# PhoU minibinder: what each swap did at the interface

The most distinctive residue of this site is an aspartate that has to satisfy two kinds of neighbor at once: an aromatic ring and a positive charge, both from the binder. It belongs to a helical face of PhoU, the phosphate-specific transport system accessory protein, here from a cyanobacterium. The binder is a 70-residue minibinder. All structures and all changes in binding described here were computed; none was measured.

Target sequence (PhoU): MTRQHFLQDLDDTRSELIWMGSLALMALDDALTALVRSDIAAAQRVKQLEAEVDALNRTIYERCLALINLQAPVARDLRYITAILEAIVDLERVSDYADDIADVALALSGKPLPPFIDQFAAMGERTAEMLRTARESWVHLDRQTGLGVRAMDDAVDADYLRLFSNLSALLEQEPPPDSAVPLNLVLVCKFLERIADHAVNVAEQAAFAAP

Starting binder sequence: DEIFREFLRELQRFASVFAESRDRRYRAELFAEFQEIISRFSAARAAGDEDEQRRALREFIDLVEEAERR

The two are predicted to dock like this:
């Protein structure tokens, strides 16, 4: 394999990683729609998107191993390939958590949601912006964009604490409400916090890969 | 309401264990069992049935401990 073909294969692999990030974003958006609007069709689209992310994860992984085996890459190329290998793990986790949110949405279908359900949409949008910024750091291989995503996590952490406090207060009311809805929404808080953590990781791998 | 507070503590443990689980089939089983436990606990709480609340809590504790061992 010539150096030119190798570099083209690396660029193609990055393009597939960026597309994987787009699929994960679509899964998160549909999961939030499923939850906030009780949209069963959106929940089913998340499952299809998660399967596409899983398939692409395997394709990118196999391509990276082939590039390492065929070319014995120099340190710079190995750093780049390693960053991609770590980023696909994180993006697969994002799609898994989006699928988990969709499962909660299906479990809650037909039940009244708390008046603060729009705060979940707001937390989800901040999390999606972190993931979009992480994807942009791979599009441009921009170290500063990649390093900037961690600071965005503070707002998501604050959302987590506020929503958990609201859910706890709702659950402690007398007489007690139907507890199934807020108990399930505690899981959603965790899933969104995990997605934000993975978005930071994806962005920091882009910074690591940047020249 | 000490039963409920214990249940909420177990829920936080469950959320962490479930989020860290990587086996898709096992995660589906955990989620199904969680939904069953939540349904029974919620109904028992609405009915003021302390015995059933304690049974659901015990099952939840057992579920979380089993998941942590995996």
């Amino acid at each position: 394999m010539t150096r030119q073909h190798f570099l083209q294969d690396l660029d193609d692999t990055r393009s597939e990683l960026i597309w994987m990030g787009s699929l994960a974003l679509m899964a998160l958006d549909d999961a939030l729609t499923a939850l906030v609007r009780s949209d069963i069709a959106a929940a089913q689209r998340v499952k299809q998107l998660e399967a596409e992310v899983d398939a692409l994860n395997r394709t990118i992984y196999e391509r990276c191993l082939a590039l390492i085996n065929l070319q014995a890459p120099v340190a710079r190329d190995l750093r780049y390939i390693t960053a991609i290998l770590e980023a696909i793990v994180d993006l697969e986790r994002v799609s898994d958590y989006a699928d988990d949110i969709a499962d909660v949405a299906l479990a809650l279908s037909g039940k009244p949601l708390p008046p603060f359900i729009d705060q979940f949409a707001a937390m989800g949008e901040r999390t999606a912006e972190m993931l979009r910024t992480a994807r942009e750091s791979w599009v441009h291989l921009d170290r500063q964009t990649g390093l900037g995503v961690r600071a965005m996590d503070d707002a998501v952490d604050a959302d987590y604490l506020r929503l958990f406090s609201n859910l706890s207060a709702l659950l402690e009311q007398e007489p007690p409400p139907d507890s199934a809805v807020p108990l399930n929404l505690v899981l959603v808080c965790k899933f969104l916090e995990r997605i934000a953590d993975h978005a930071v990781n994806v962005a920091e791998q882009a910074a690591f890969a940047a020249p | 309401d000490e039963i409920f507070r214990e249940f909420l503590r177990e829920l936080q443990r469950f959320a962490s264990v479930f989020a860290e689980s990587r086996d898709r089939r096992y995660r589906a089983e955990l989620f199904a069992e969680f939904q069953e436990i939540i349904s029974r606990f919620s109904a028992a709480r609405a009915a003021g049935d302390e015995d059933e609340q304690r049974r659901a809590l015990r099952e939840f504790i057992d579920l979380v401990e089993e998941a942590e061992r995996r």

That aspartate is the target's Asp100. In the starting model, Phe18 on the binder's helix 1 packed against it and Arg27 on helix 2 formed a salt bridge with it. Other target acids (Glu50, Asp54, Asp103) lay nearby. Further along, the target offered a greasy strip of Leu183, Val186 and Leu187, which met phenylalanines and leucines from both binder helices. Toward the far end, Phe164, Leu171 and the loop around Asp178 completed the site.

## 1. F18N

Phe18, on helix 1, packed against the target's Asp100 and Phe191. This swap put a small polar amide in place of its ring.

Variant F18N was predicted to behave as a compromised binder, so the starting design remained the running best. Asn18 made only slight contact with Asp100 and Phe191, although the binder's Arg27 gained a salt bridge with Asp96. Asparagine was probably too small and too polar to replace an aromatic ring beside Phe191.

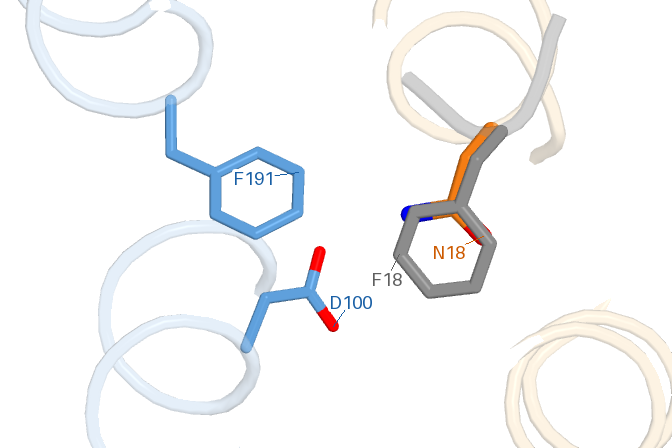
Close-up of F18N with the target's Asp100 and Phe191; the old side chain is gray, the new one orange and the target's residues blue. The close-ups each come from a single predicted structure, whose polar contacts are dashed; the text counts only contacts that most of the models share.

## 2. F7M + F14V + E20Q + Q35L

On helix 1, Phe7 packed on Leu183, Phe14 packed on Leu187, and Glu20 formed a salt bridge with Arg194. On helix 2, Gln35 hydrogen-bonded to Asn184. All four changed together.

So, the F7M + F14V + E20Q + Q35L variant versus the running best: the variant was predicted to bind far more weakly, and it was dropped. Met7 and Leu35 made little contact, Gln20 made none that lasted, and Val14 still reached Leu187. Losing aromatic bulk, a charge pair and a polar contact together may explain the drop, but the shares can't be separated.

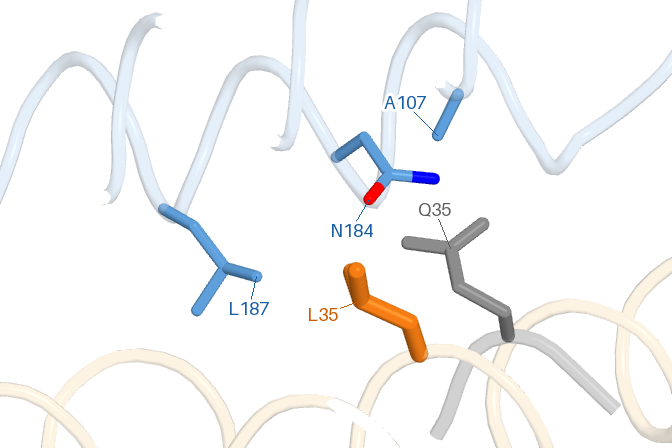
Close-up of Q35L with the target's Ala107, Asn184 and Leu187.

## 3. R24I

Arg24, at the start of helix 2, formed salt bridges with the target's Glu50 and Asp54. Isoleucine removed the charge.

By prediction, R24I seemed to leave affinity intact. With no gain, it was not carried forward. Ile24 had no lasting contact with the target, which suggests that the lost salt bridges had contributed little overall.

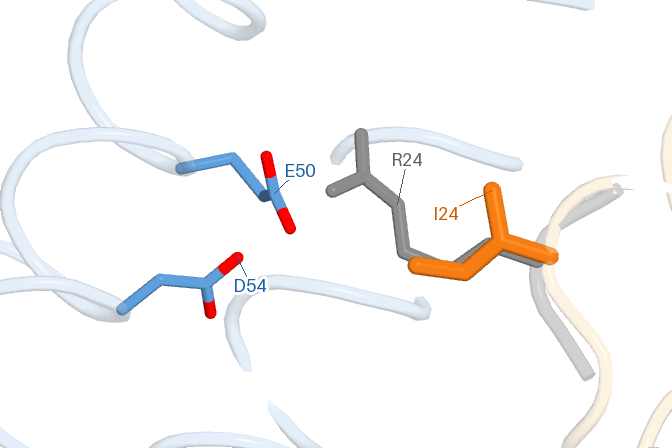
Close-up of R24I with the target's Glu50 and Asp54.

## 4. F31L

Phe31, on helix 2, packed on the target's Asp103, Val104 and Ala107. Leucine kept the position greasy but gave up the ring.

Variant F31L was predicted to behave as a badly compromised binder, and the running best was unchanged. Leu31 kept only the packing on Asp103. New contacts from Gln35 to Ala107 and from Arg45 to Ser179 did not make up for it. The likely reason is size: leucine is smaller than phenylalanine and covered less of this patch.

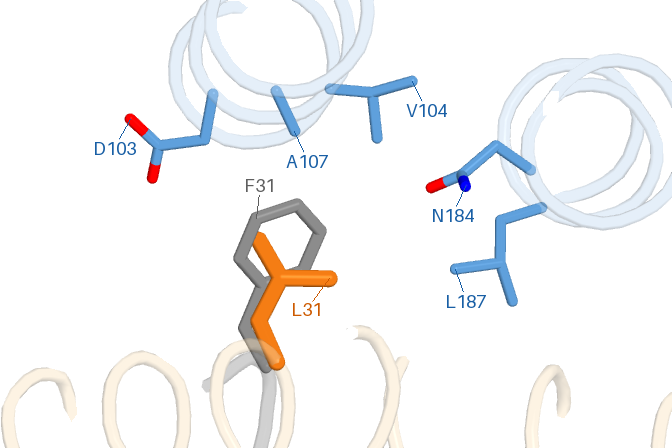
Close-up of F31L with the target's Asp103, Val104, Ala107, Asn184 and Leu187.

## 5. S42D

Ser42, toward the end of helix 2, hydrogen-bonded through its side chain to Asp178 and to the backbone of Ser179, and packed on Ser179. Aspartate brought a negative charge to the same spot.

So, the S42D variant versus the running best: the variant was predicted to bind far more weakly, and it was set aside. Asp42 still hydrogen-bonded to Ser179 and packed on Asp178 and Ser179, but it now sat close to the like charge of Asp178. Repulsion between the two acids probably outweighed the contacts that survived.

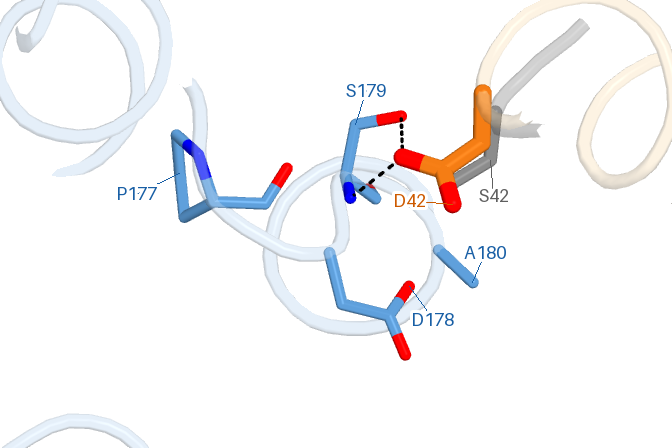
Close-up of S42D with the target's Pro177, Asp178, Ser179 and Ala180.

## 6. L8K

Leu8, on helix 1, packed on the target's Phe164. Lysine offered a long chain ending in a positive charge.

L8K seemed, in the model, to diminish affinity, so Leu8 stayed. Lys8 formed a salt bridge with Glu172, and Arg45 gained a hydrogen bond to Ser179, but the packing on Phe164 was gone. A greasy side chain probably suited the aromatic neighbor better than a charged one, even one with a partner.

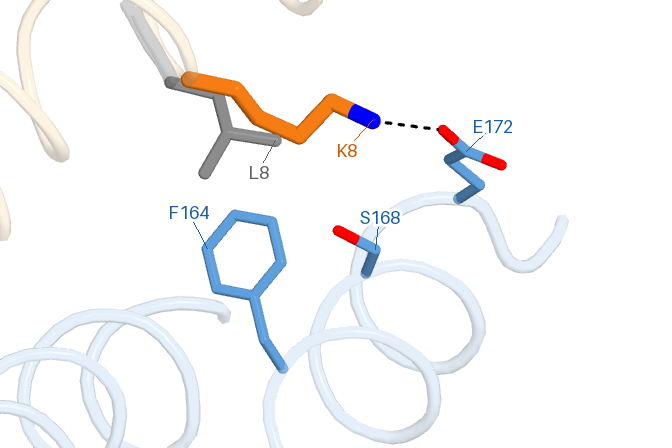
Close-up of L8K with the target's Phe164, Ser168 and Glu172.

## 7. R24W

Arg24 came up again, still joined to Glu50 and Asp54 by salt bridges. This time the replacement was a large aromatic.

Variant R24W was predicted to behave as a compromised binder, and it was not kept. Trp24 found no steady contact. The lost salt bridges are not enough to explain this, because isoleucine lost them too at no predicted cost. A bulky, greasy ring with nothing to pack against may be the difference.

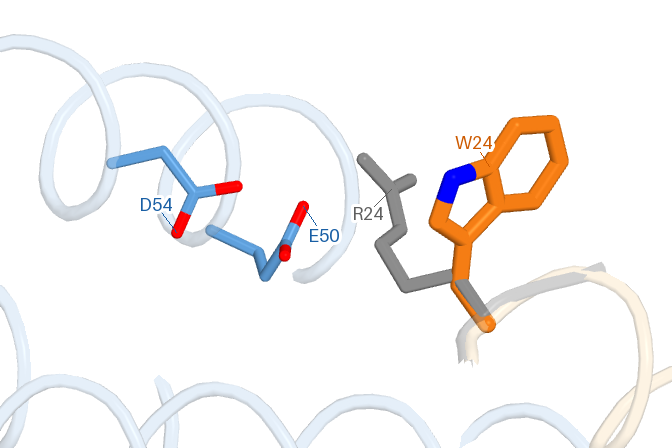
Close-up of R24W with the target's Glu50 and Asp54.

## 8. Q12L

Gln12, on helix 1, packed on the target's Phe164. Leucine is similar in size but has no polar amide.

So, the Q12L variant versus the running best: the variant was predicted to bind tighter, and it became the new running best. Leu12 packed on the same Phe164, and Arg45 gained a hydrogen bond to Ser179. Leucine probably suits an aromatic neighbor better because it has no polar group to bury.

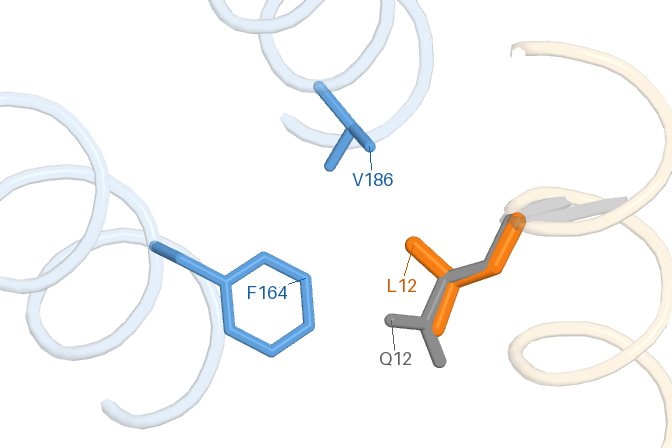
Close-up of Q12L with the target's Phe164 and Val186.

## 9. F34W

Phe34, on helix 2, packed on the target's Leu187. Tryptophan enlarged the ring system.

F34W seemed, by prediction, to diminish affinity, and the running best kept Phe34. Yet Trp34 touched more of the target, packing on Leu183, Asn184 and Leu187, and Leu11 gained packing on Leu187. Ala19 lost its packing on Lys190. The contacts as a whole don't clearly account for the result.

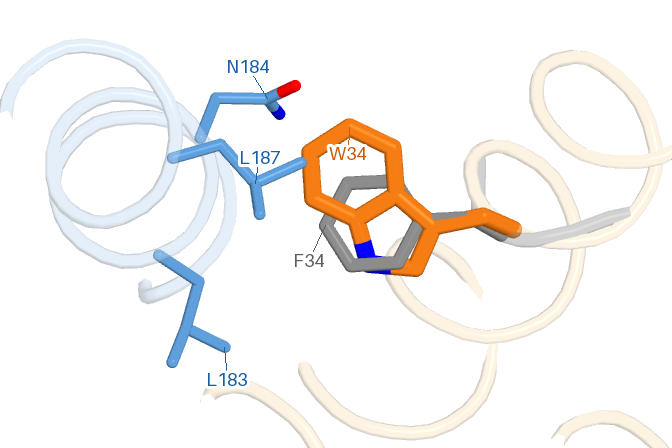
Close-up of F34W with the target's Leu183, Asn184 and Leu187.

## 10. F7N + A19P + E20D + F31W

Phe7 packed on Leu183. Ala19 hydrogen-bonded through its backbone to Arg93 and Tyr97 and packed on Lys190 and Arg194. Glu20 paired with Arg194, and Phe31 packed on Asp103 and Val104. All four were swapped at once.

Variant F7N + A19P + E20D + F31W was predicted to behave as a severely compromised binder, and none of it was carried forward. Asn7 lost its contact, and Pro19 lost the backbone hydrogen bonds. Asp20 paired with Arg93 instead, while Trp31 held Asp103 and Val104. Proline fits poorly within a helix, so A19P is a plausible contributor, though the set does not isolate it.

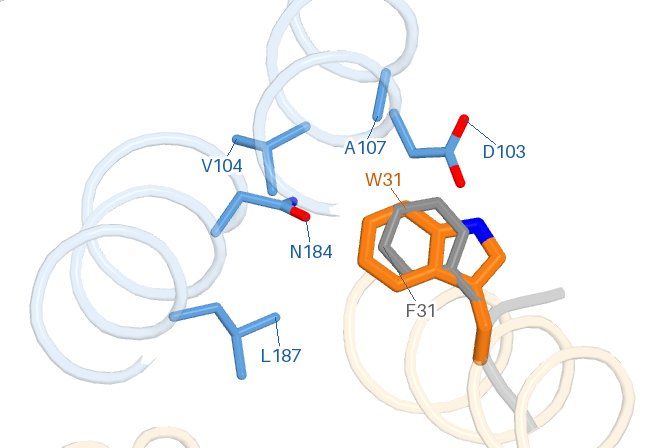
Close-up of F31W with the target's Asp103, Val104, Ala107, Asn184 and Leu187.

## 11. F31I

Phe31, packed on Asp103 and Val104, was tested alone again, this time with a branched aliphatic side chain.

So, the F31I variant versus the running best: the variant was predicted to bind far more weakly, and Phe31 was retained. Ile31 lost both contacts and only grazed Leu187, and Ala19 lost its packing on Lys190. As with leucine, the smaller side chain probably could not fill the space of the aromatic ring.

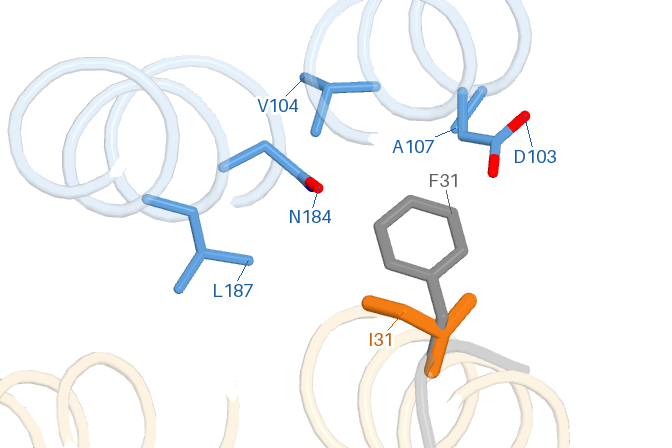
Close-up of F31I with the target's Asp103, Val104, Ala107, Asn184 and Leu187.

## 12. F4L + A19M + R24K + F34W

Phe4 packed on Leu171. Ala19 made its backbone hydrogen bonds to Arg93 and Tyr97 and packed on Lys190 and Arg194. Arg24 formed salt bridges with Glu50, Asp54, Glu92 and Asp96, and Phe34 packed on Leu187. The four swaps were made on top of Q12L.

Together, F4L + A19M + R24K + F34W seemed to enhance predicted affinity, and all four joined the running best. Met19 kept the backbone bonds and also packed on Tyr97 and Phe191. Leu4 held Leu171, Lys24 kept three of the four salt bridges, and Trp34 reached Leu183 as well as Leu187. Methionine's longer, greasy chain may have helped, but the credit belongs to the set; F34W alone had been predicted to weaken binding.

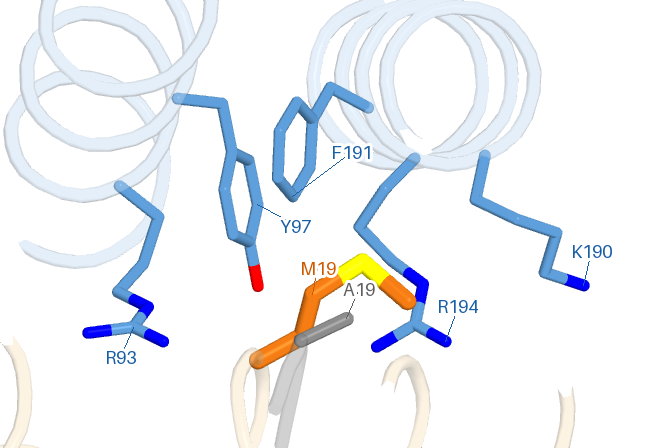
Close-up of A19M with the target's Arg93, Tyr97, Lys190, Phe191 and Arg194.

## 13. F7L + L8I + A15V + R27M

On helix 1, Phe7 packed on Leu183, Leu8 on Leu171 and Ala15 on Lys190. On helix 2, Arg27 formed a salt bridge with Asp100 while lying close to the like charge of Arg93.

Variant F7L + L8I + A15V + R27M was predicted to behave as a severely compromised binder, leaving the running best as it was. The three helix 1 replacements kept their packing, and Ile8 even added Phe164. Met27, however, made no steady contact. Losing the charge pair with Asp100 is the clearest candidate, though the swaps were not separated.

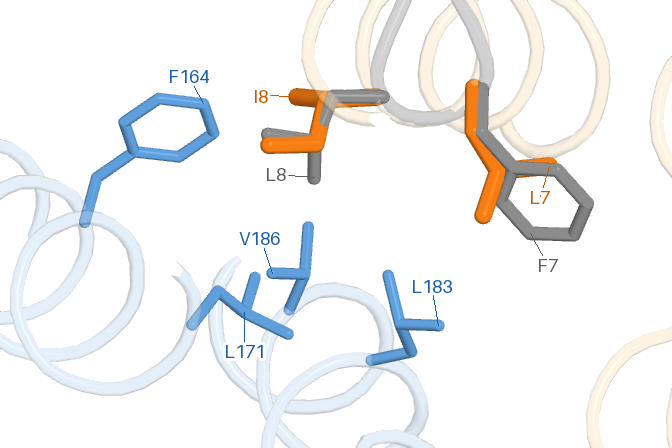
Close-up of L8I and F7L with the target's Phe164, Leu171, Leu183 and Val186.

## 14. L4I + L8A + A15E + Q35E

Leu4 and Leu8 both packed on Leu171, Ala15 packed on Lys190, and Gln35 hydrogen-bonded to Asn184.

So, the L4I + L8A + A15E + Q35E variant versus the running best: the variant was predicted to bind more weakly, and it was dropped. Ile4 kept its contact, Glu15 packed on Leu187 and Lys190, and Glu35 still bonded to Asn184. Ala8 touched nothing steadily, and Leu11 lost Leu183. Alanine was probably too short to replace leucine's packing, but the other swaps may have contributed.

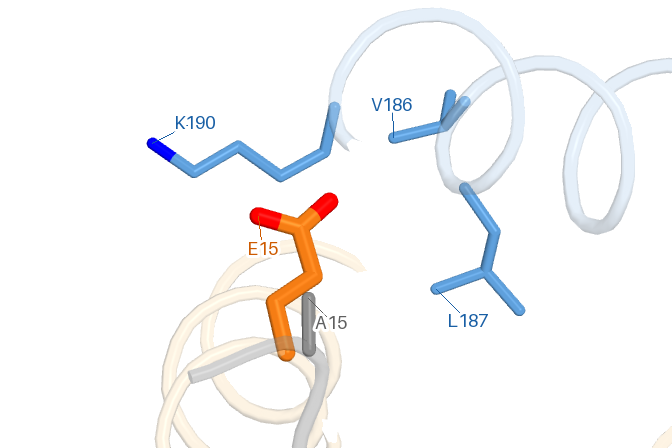
Close-up of A15E with the target's Val186, Leu187 and Lys190.

## 15. A46R

Ala46, near the end of the interface on helix 2, had no steady contact with the target. Arginine added length and charge.

A46R seemed to leave predicted affinity intact, and the running best kept Ala46. Arg46 only brushed Pro176, Pro177 and Asp178, while neighboring Arg45 gained packing on Pro176. Contacts this loose probably add little.

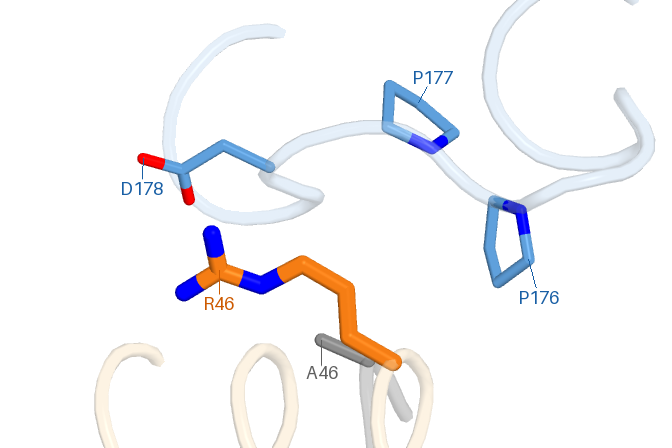
Close-up of A46R with the target's Pro176, Pro177 and Asp178.

## 16. S16D

Ser16, on helix 1, also had no steady contact. Aspartate placed a negative charge within reach of the target's basic residues.

Variant S16D was predicted to behave as a binder equivalent to the running best, and it was not adopted. Asp16 did form a salt bridge with Lys190. The gain from that pairing was probably offset by the cost of stripping water from both charges.

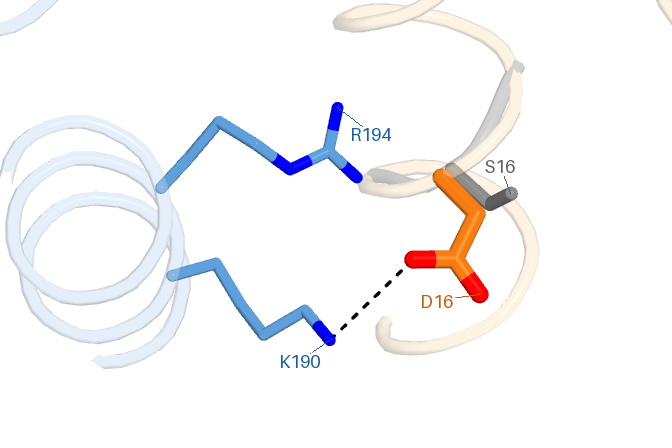
Close-up of S16D with the target's Lys190 and Arg194.

## 17. F14Y + F18W + K24F + F41Y

Phe14 packed on Leu187, Phe18 on Asp100 and Phe191, and Phe41 on Leu183. Lys24 held salt bridges with Glu50, Asp54 and Asp96.

So, the F14Y + F18W + K24F + F41Y variant versus the running best: the variant was predicted to bind more weakly, and all four were set aside. Tyr14 and Phe24 lost their contacts. Trp18 kept Phe191 but exchanged Asp100 for Leu187, and Tyr41 stayed on Leu183. Tyrosine's added hydroxyl may sit badly against a greasy patch, though no single swap can be blamed.

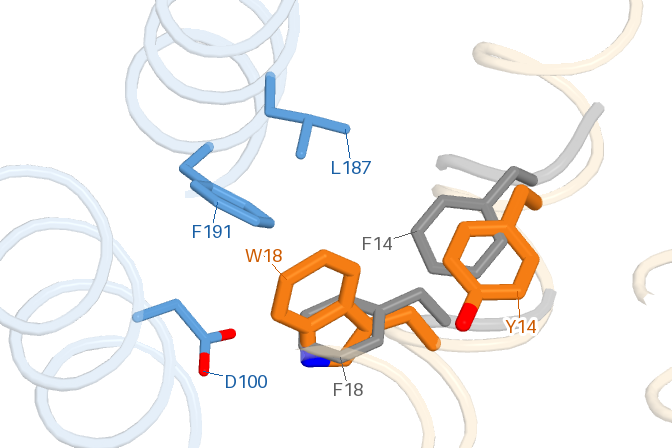
Close-up of F18W and F14Y with the target's Asp100, Leu187 and Phe191.

## 18. F7D + F18V + M19F + R45M

Phe7 packed on Leu183 and Phe18 on Asp100 and Phe191. Met19 packed on Tyr97, Lys190, Phe191 and Arg194 in addition to its backbone bonds. Arg45 hydrogen-bonded to Ser179 and to the backbone of Leu171.

F7D + F18V + M19F + R45M seemed, by prediction, to diminish affinity severely, and the running best stood. Asp7 and Val18 made no steady contact, Phe19 kept its backbone bonds but packed on fewer residues, and Met45 lost both hydrogen bonds. A charge facing Leu183 and a small chain in place of Phe18 are both plausible causes.

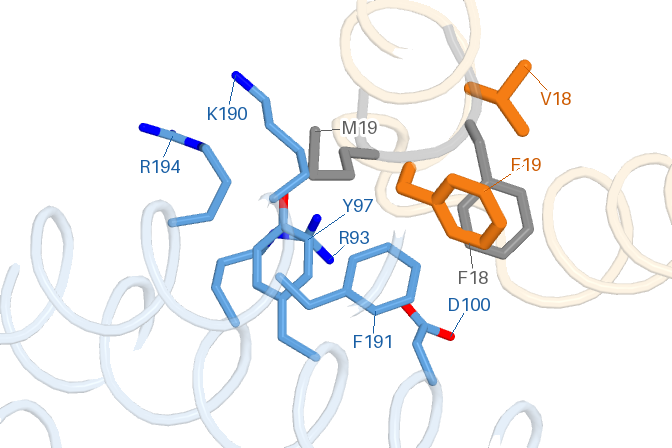
Close-up of M19F and F18V with the target's Arg93, Tyr97, Asp100, Lys190, Phe191 and Arg194.

## The overall best

The best design was the one reached at step 12, which carried Q12L + F4L + A19M + R24K + F34W. It was predicted to bind far more tightly than the starting design.

Final binder sequence: DEILREFLRELLRFASVFMESRDKRYRAELFAEWQEIISRFSAARAAGDEDEQRRALREFIDLVEEAERR

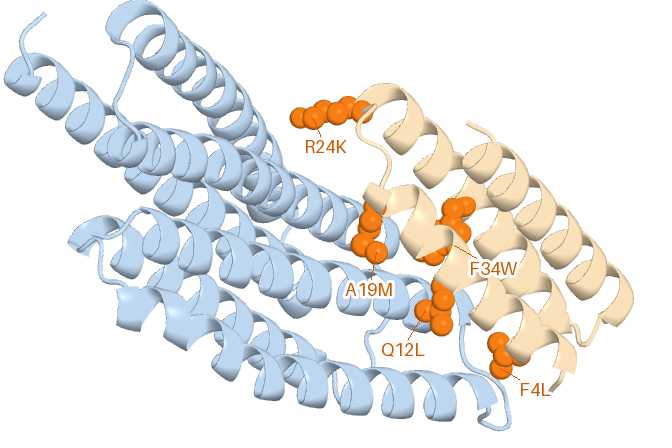
The whole final complex, with the target in pale blue, the binder in pale orange and the side chains that differ from the start as orange spheres.

## What this target wants from a binder

The predictions favor an aromatic anchor at position 31, facing Asp103 and Val104. Leucine and isoleucine each cost a great deal there on their own, and tryptophan appeared only in a losing set. Phenylalanine is also favored at position 18, against Asp100 and Phe191: asparagine alone weakened the design, and tryptophan and valine fared no better in company.

Near Phe164 and Leu171, the predictions favor leucine at positions 8 and 12. Lysine at 8 was harmful even with a salt bridge, and leucine at 12 was the one single swap predicted to help. Phe7 is best left alone, since every set that changed it lost badly, though none isolated it.

Position 42 wants a small, neutral side chain that can hydrogen-bond, such as serine; an acid there meets Asp178. Arg27 looks worth keeping for Asp100, but its only test was in a group. Position 24 is more forgiving: isoleucine was neutral and lysine sat in a winning set, while tryptophan hurt.

Methionine at 19 and tryptophan at 34 are supported only as parts of the set that won, and tryptophan at 34 had lost when tried alone. Finally, new charges at the edges, as at positions 16 and 46, brought no predicted gain. Filling the greasy patches well appears to matter more than adding salt bridges.